# Fitting a minibinder to an EVE domain protein

An isoleucine on a beta strand lies at the heart of this binding site, where side chains from both helices of a 65-residue minibinder converge. It belongs to our target, an EVE domain-containing protein from Ruminococcus.

Target sequence: MNYFNVGVKFGGTDDMWHLFSEKNCWFMGYHENEKPVLDQQAEKVRVGDIFIAKAYGNTAQSNYYVRAIGIVKSLEKPMDIPEKYKDRKGFSVIWIKYFDELIPLSASEYERGGAYTYTIHIEKNEKFIAKINEMMKYDYQGEVYI

Starting binder: SSAKLFPIFVEVVKNAFSKITPKKLRRAFKKVQKLQFKIENPTEEEKEEVREKIKEKLEKLLKEN

Modelled complex:
């Protein structure tokens, strides 16, 4: 099981989160073969892998914000996405947890620079993965299960 | 790490993805969140018990129409 950081804001201006959450999917804004490094990352994705959706685009910030956590259901996008996106590399994703209030995570503490600011990149930071798994313990609206 | 029931949940449920709706999957995950309050730092035996409880919950949810 791998974790991937995924962006939801195309070109820093086009926020796709509403569409992704409504259609239970994720896809990149680039066409196939436009960005080979991103294509290579997408080729690593398997059913049951975890997507960590960023709240913001590719811009580095002092804080890193997580919009949602999803589980890859299928290596193919749903059939009911808009026609203009049908040629984009993407996946069917079950978004299992949404964060209405974005919790600030230190970008320096979790090493959130470099390739982790890209559209898709495999997560290798064990401290960050542990933090994500910890965040899955708590329910919405401040309810504490510990 | 003590908070690892989410990866266990994912491993158990991935074989049911073609049969389960997102809404039912979220309900199954609620069961796991409740278990985390009772099982801090689970032993391998407790992890197996959690897997069986998740499977039982999934079977119930898949029988609902």

That residue, Ile96, forms a hydrophobic patch with the target's Ile50, Ile71, Ile94 and Met136, bordered by Lys137 and Asp139. Each candidate below mutates the working design, meaning the best binder so far. Structures and outcomes are computed rather than measured, with binding changes read from a structure prediction model's assessment of each interface.

## 1. Leucine 25 to methionine, phenylalanine 29 to serine

Both positions lie in the binder's second helix. Leu25 rests on target Ile94 and Ile96, and Phe29 on target Ile96 and Met136. The candidate scores far below the starting design, and no reliable binding pose emerges. Replacing an aromatic ring with a small polar group probably uncovers the hydrophobic patch, though the methionine may contribute.

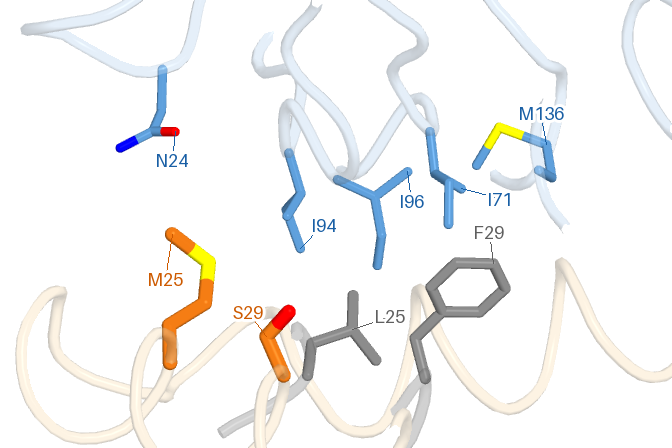
Leucine 25 to methionine and phenylalanine 29 to serine, overlaid on the earlier pose, with old side chains gray, new ones orange and target residues, including Ile94, Ile96 and Met136, blue. In every panel, a dashed line is a polar contact in that particular model; the text goes by what most predictions agree on, which may be fewer bonds.

## 2. Leucine 25 to isoleucine, glutamine 33 to leucine

Leu25 covers target Ile94 and Ile96, while the binder's Gln33 hydrogen-bonds to the target backbone at Met136 and Tyr138. Predicted affinity decreases sharply, and the binder's placement becomes uncertain. A leucine side chain cannot make glutamine's hydrogen bonds, and isoleucine branches differently from leucine, so either mutation could be responsible.

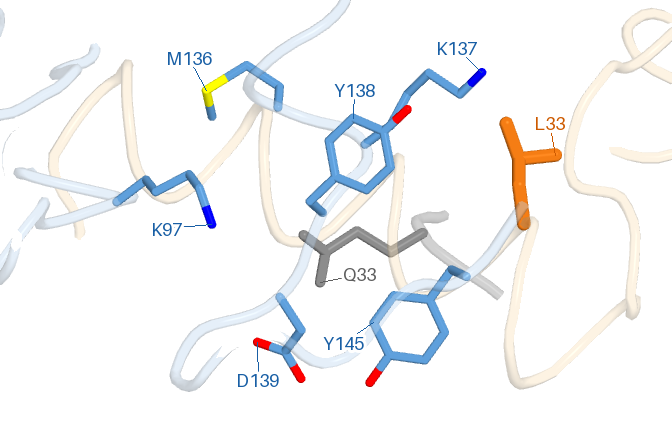
Glutamine 33 to leucine, overlaid on the earlier pose beside target Met136 and Tyr138.

## 3. Serine 1 to tyrosine

Ser1, at the binder's tip, has no lasting contact with the target. The calculation disfavors the mutation. Tyrosine finds no steady partner either, so the contacts do not explain the result.

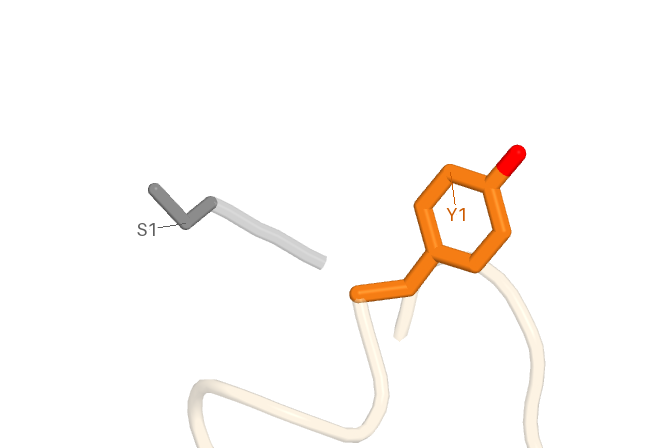
Serine 1 to tyrosine, with the old binder overlaid on the new pose and no target residue nearby.

## 4. Alanine 3 to phenylalanine, phenylalanine 37 to serine

Ala3, in the binder's opening loop, grazes target Lys137, while Phe37 in the second helix leans on target Val144 and Tyr145. This pair is computed to be strongly unfavorable, leaving no dependable pose. Added bulk at one position or lost hydrophobic surface at the other might be the cause.

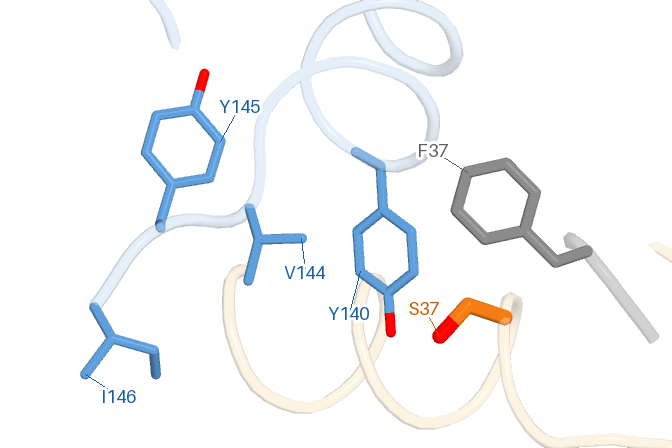
Phenylalanine 37 to serine near target Val144 and Tyr145.

## 5. Proline 7 to alanine, proline 22 to arginine

Pro7 in the first helix meets target Met1 and Asn133, and Pro22 in the second meets target Asn24 and Ile94. The candidate is far inferior by the score and cannot be placed with confidence. Proline both restricts the backbone and offers a compact nonpolar surface, and either property may matter here.

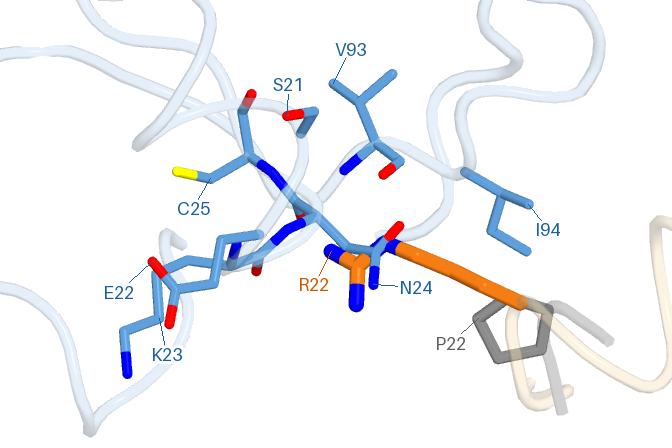
Proline 22 to arginine, overlaid on the earlier pose near target Asn24 and Ile94.

## 6. Valine 10 to isoleucine, phenylalanine 37 to serine

Val10 in the first helix nestles among target Met1, Gly48, Ile50 and Ile71, while binder Phe37 touches target Val144 and Tyr145. Predicted affinity decreases.

Ile10 loses target Ile50, Ser37 has no stable partner, and binder Pro7 slips off target Met1 and Asn133. The larger residue may displace the first helix, but its effect cannot be separated from the serine's.

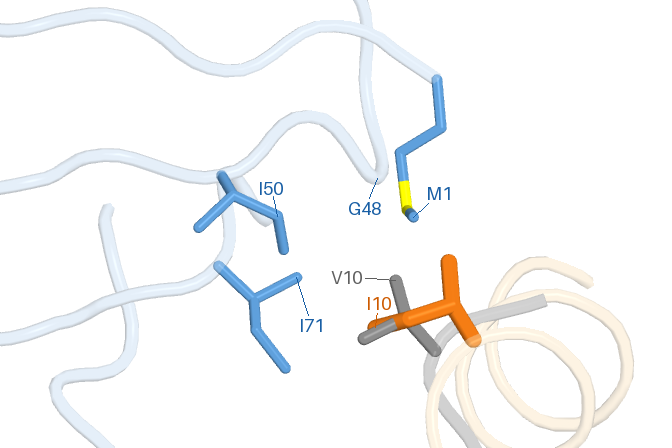
Valine 10 to isoleucine among target Met1, Gly48, Ile50 and Ile71.

## 7. Lysine 30 to arginine

Lys30 in the second helix forms a salt bridge with target Asp139. The candidate scores about level with the working design and is not kept. Arg30 only brushes target Asp139 and Tyr145, suggesting that a close salt bridge adds little here.

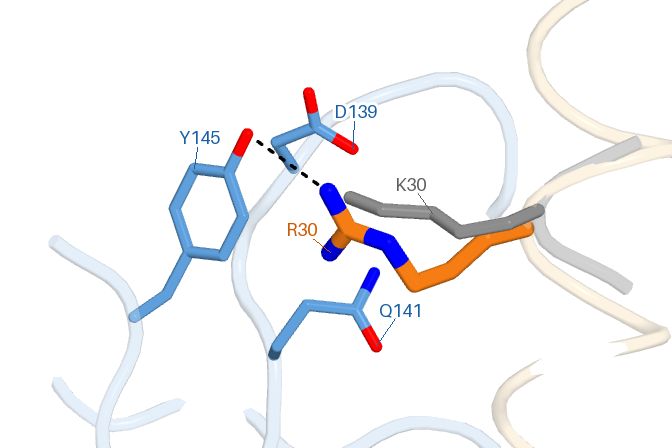
Lysine 30 to arginine near target Asp139 and Tyr145.

## 8. Glutamate 11 to tyrosine, phenylalanine 29 to tyrosine

Glu11 in the first helix just reaches target Met1, and binder Phe29 covers target Ile96 and Met136. The calculation strongly disfavors the pair. One mutation trades a charge for a bulky ring and the other adds a hydroxyl, but without a trustworthy pose, this candidate cannot tell us which matters.

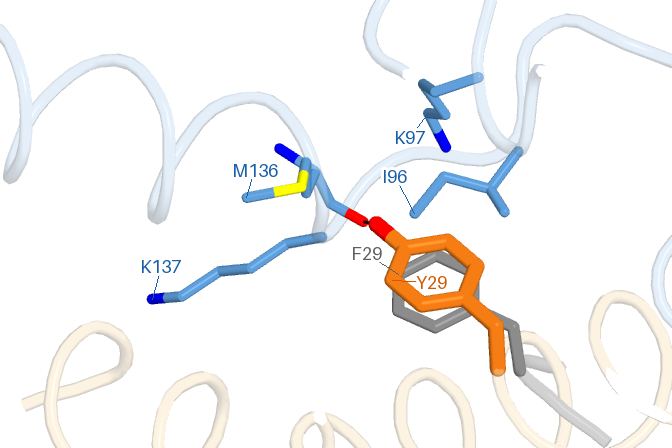
Phenylalanine 29 to tyrosine beside target Ile96, Lys97 and Met136.

## 9. Phenylalanine 37 to isoleucine

Phe37, which lies against target Val144 and Tyr145, now changes alone. Predicted affinity is essentially unchanged, and the starting binder remains the working design. Ile37 makes no persistent contact, so the ring's packing appears dispensable.

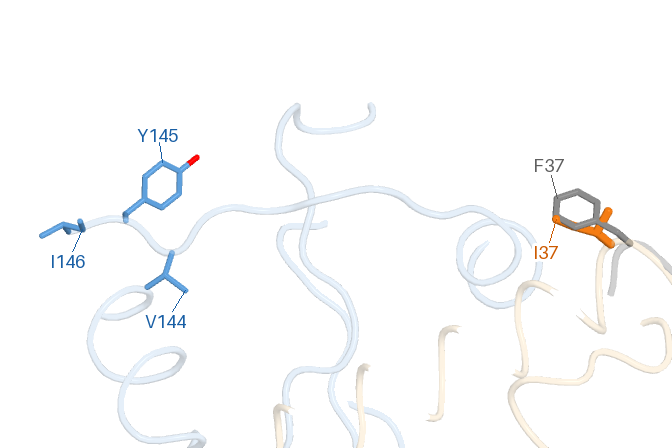
Phenylalanine 37 to isoleucine near target Val144, Tyr145 and Ile146.

## 10. Glutamine 36 to valine

Gln36, late in the second helix, rests against target Lys137. The candidate scores above the working design and replaces it.

Val36 itself has no steady contact. Elsewhere, binder Ala3, Phe6 and Lys14 pick up target Asn133, Met1 and Val47 respectively, while some other contacts lapse. The benefit may come indirectly, from a change in how the binder sits.

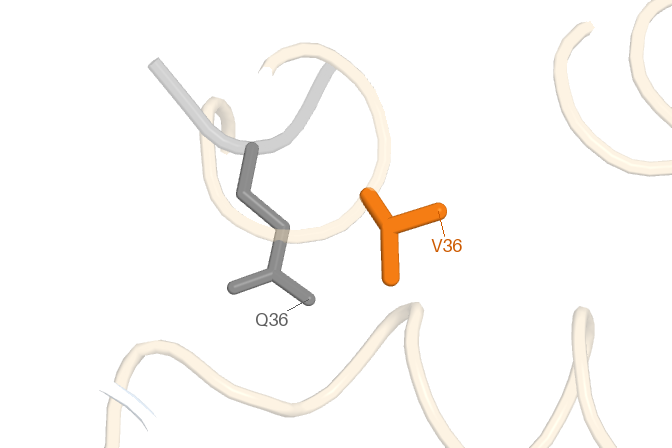
Glutamine 36 to valine, with the old binder overlaid on the new pose and no target residue close enough to draw.

## 11. Lysine 31 to phenylalanine, valine 32 to tyrosine

Neither of these second-helix residues consistently touches the target. Predicted affinity increases greatly, and both mutations join the working design.

Phe31 still has no regular partner, and Tyr32 only skims target Met136 and Lys137. In the binder's opening loop, however, Ser2 gains a hydrogen bond to target Lys137, while Ala3 meets target Ala130 and makes a backbone hydrogen bond with target Asn133. The rings might help position that loop, though their own contacts do not explain so large a gain.

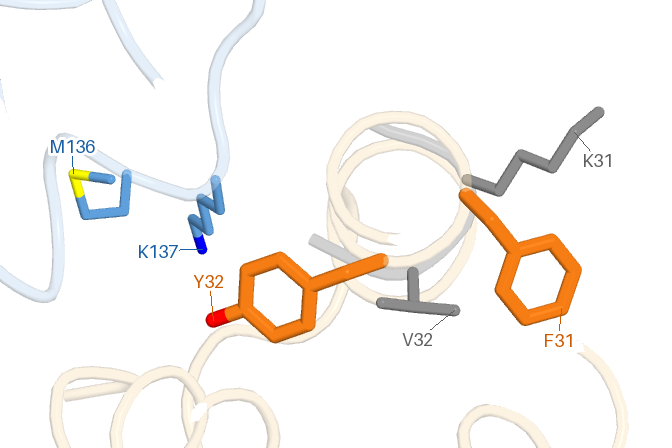
Lysine 31 to phenylalanine and valine 32 to tyrosine, with target Met136 and Lys137.

## 12. Phenylalanine 17 to leucine, phenylalanine 37 to isoleucine

Phe17 in the first helix lies on target Val47, Ile71 and Lys73, while binder Phe37 now lightly touches target Lys137 and Tyr138. The pair is favored by the calculation, and both mutations are carried forward.

Leu17 keeps target Val47 and Ile71 and forms a backbone hydrogen bond with target Lys73. Ile37 settles against target Lys137 and Tyr138. Smaller hydrophobic side chains may allow a closer fit. Ile37 alone was neutral earlier, which hints at Leu17, but the surrounding design has since changed.

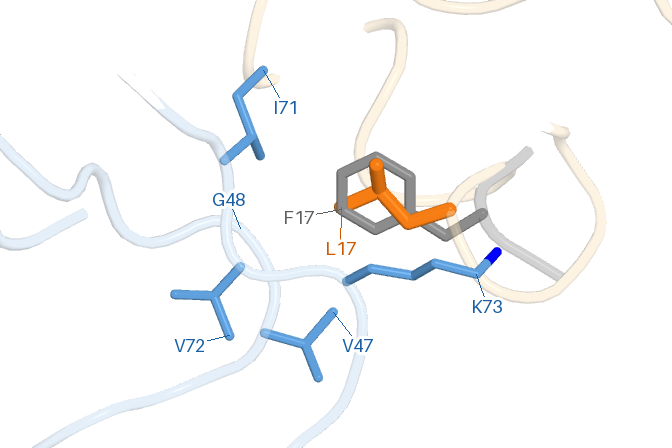
Phenylalanine 17 to leucine beside target Val47, Ile71 and Lys73.

## 13. Lysine 30 to arginine

In the updated working design, Lys30 still pairs with target Asp139. The score hardly moves, so lysine stays. Arg30 holds no lasting contact, again suggesting that the bridge is optional, at least while the positive charge remains.

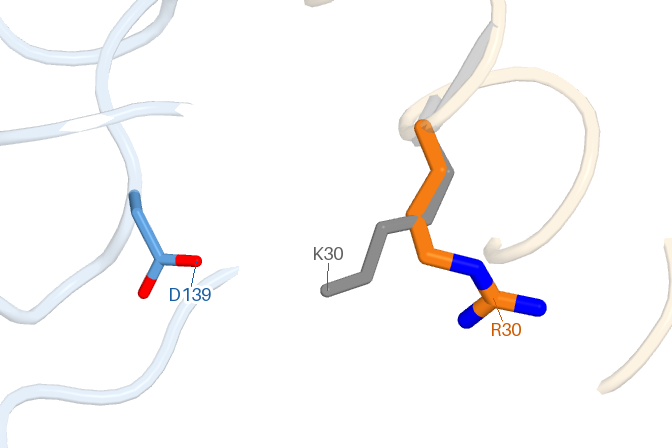
Lysine 30 to arginine near target Asp139.

## 14. Alanine 3 to phenylalanine, valine 10 to glutamine

Ala3 touches target Ala130 and hydrogen-bonds through its backbone to target Asn133, while binder Val10 sits on target Met1 and Ile50. The candidate is inferior by the score.

Phe3 spreads over target Ala130, Asn133 and Glu134 but loses the backbone bond. Gln10 gains a hydrogen bond to target Tyr3, yet binder Pro7 loses its packing, as in candidate 6. Larger residues may crowd this end of the interface.

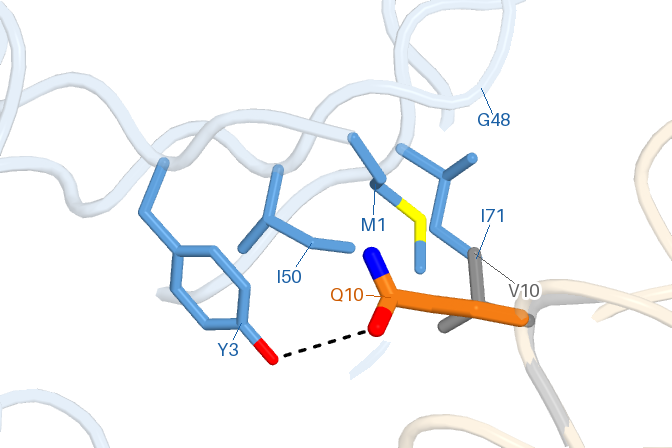
Valine 10 to glutamine near target Met1, Tyr3 and Ile50.

## 15. Valine 36 to phenylalanine

By now, Val36 has come to rest against target Lys137. The mutation is computed to be unfavorable. Phe36 makes only glancing contact with that lysine, and binder Gln33 stops packing against it. With valine favored over both glutamine and phenylalanine, this position seems to suit a compact side chain.

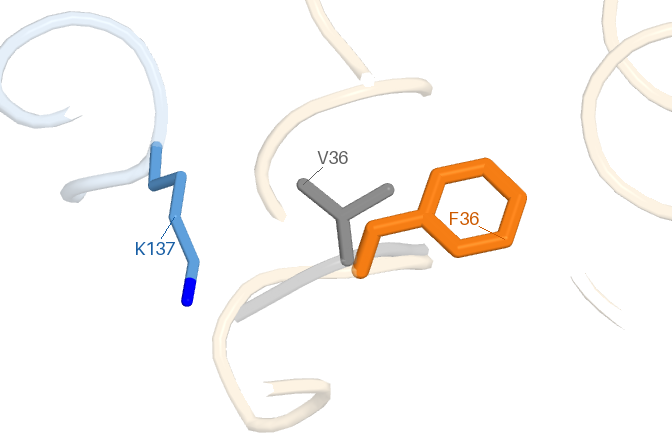
Valine 36 to phenylalanine beside target Lys137.

## 16. Phenylalanine 29 to tyrosine

Phe29 still covers target Ile96 and Met136. Predicted affinity stays about the same, and the working design keeps phenylalanine.

Tyr29 preserves that packing and adds hydrogen bonds to target Lys97 and the backbone of target Met136, perhaps just repaying the cost of taking its hydroxyl out of water. This casts suspicion on binder Tyr11 in candidate 8, although the backgrounds differ.

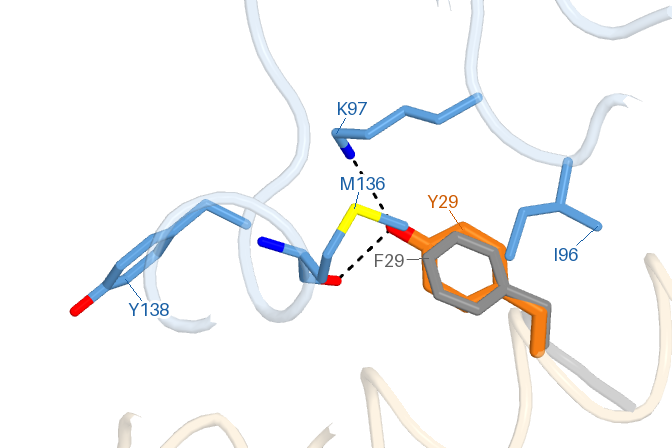
Phenylalanine 29 to tyrosine among target Ile96, Lys97, Met136 and Tyr138.

## What this target wants

The best design is candidate 12, which scores far above the start and has a confidently predicted interface. It carries Leu17, Phe31, Tyr32, Val36 and Ile37.

Final binder: SSAKLFPIFVEVVKNALSKITPKKLRRAFKFYQKLVIKIENPTEEEKEEVREKIKEKLEKLLKEN

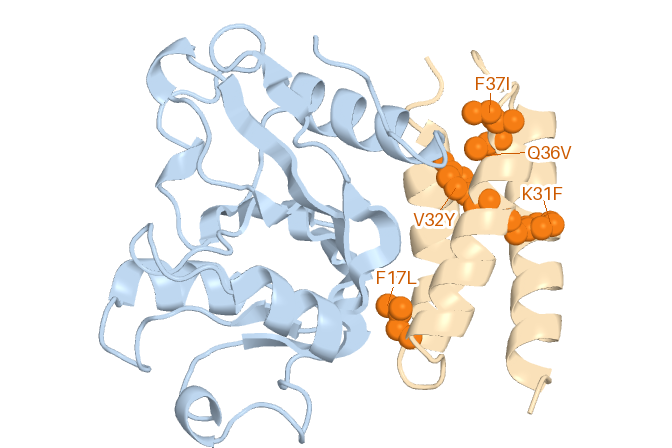
The final complex, with the target pale blue, the binder pale orange and side chains that differ from the start as orange spheres.

The predictions favor hydrophobic cover for target Ile96 and its neighbors, supplied by binder Phe6, Pro22, Leu25 and Phe29, with tyrosine tolerated at 29. Polar residues flank this core: binder Arg26 hydrogen-bonds to target Asn24, Tyr98 and the Trp95 backbone, and binder Gln33 to the target backbone at Met136 and Tyr138.

At the edges, the calculation prefers modest nonpolar side chains: binder Ala3 and Val10, Leu17 by target Val47 and Ile71, and binder Val36 and Ile37 along target Lys137. It also favors binder Phe31 and Tyr32 as a pair, despite little direct contact, and accepts lysine or arginine at 30.

The predictions argue against bulky rings at binder positions 1 and 36. With less certainty, because the mutations came in pairs, they also discourage enlarging positions 3 and 10, replacing Leu25, Gln33 or the prolines, and putting serine at 29 or 37.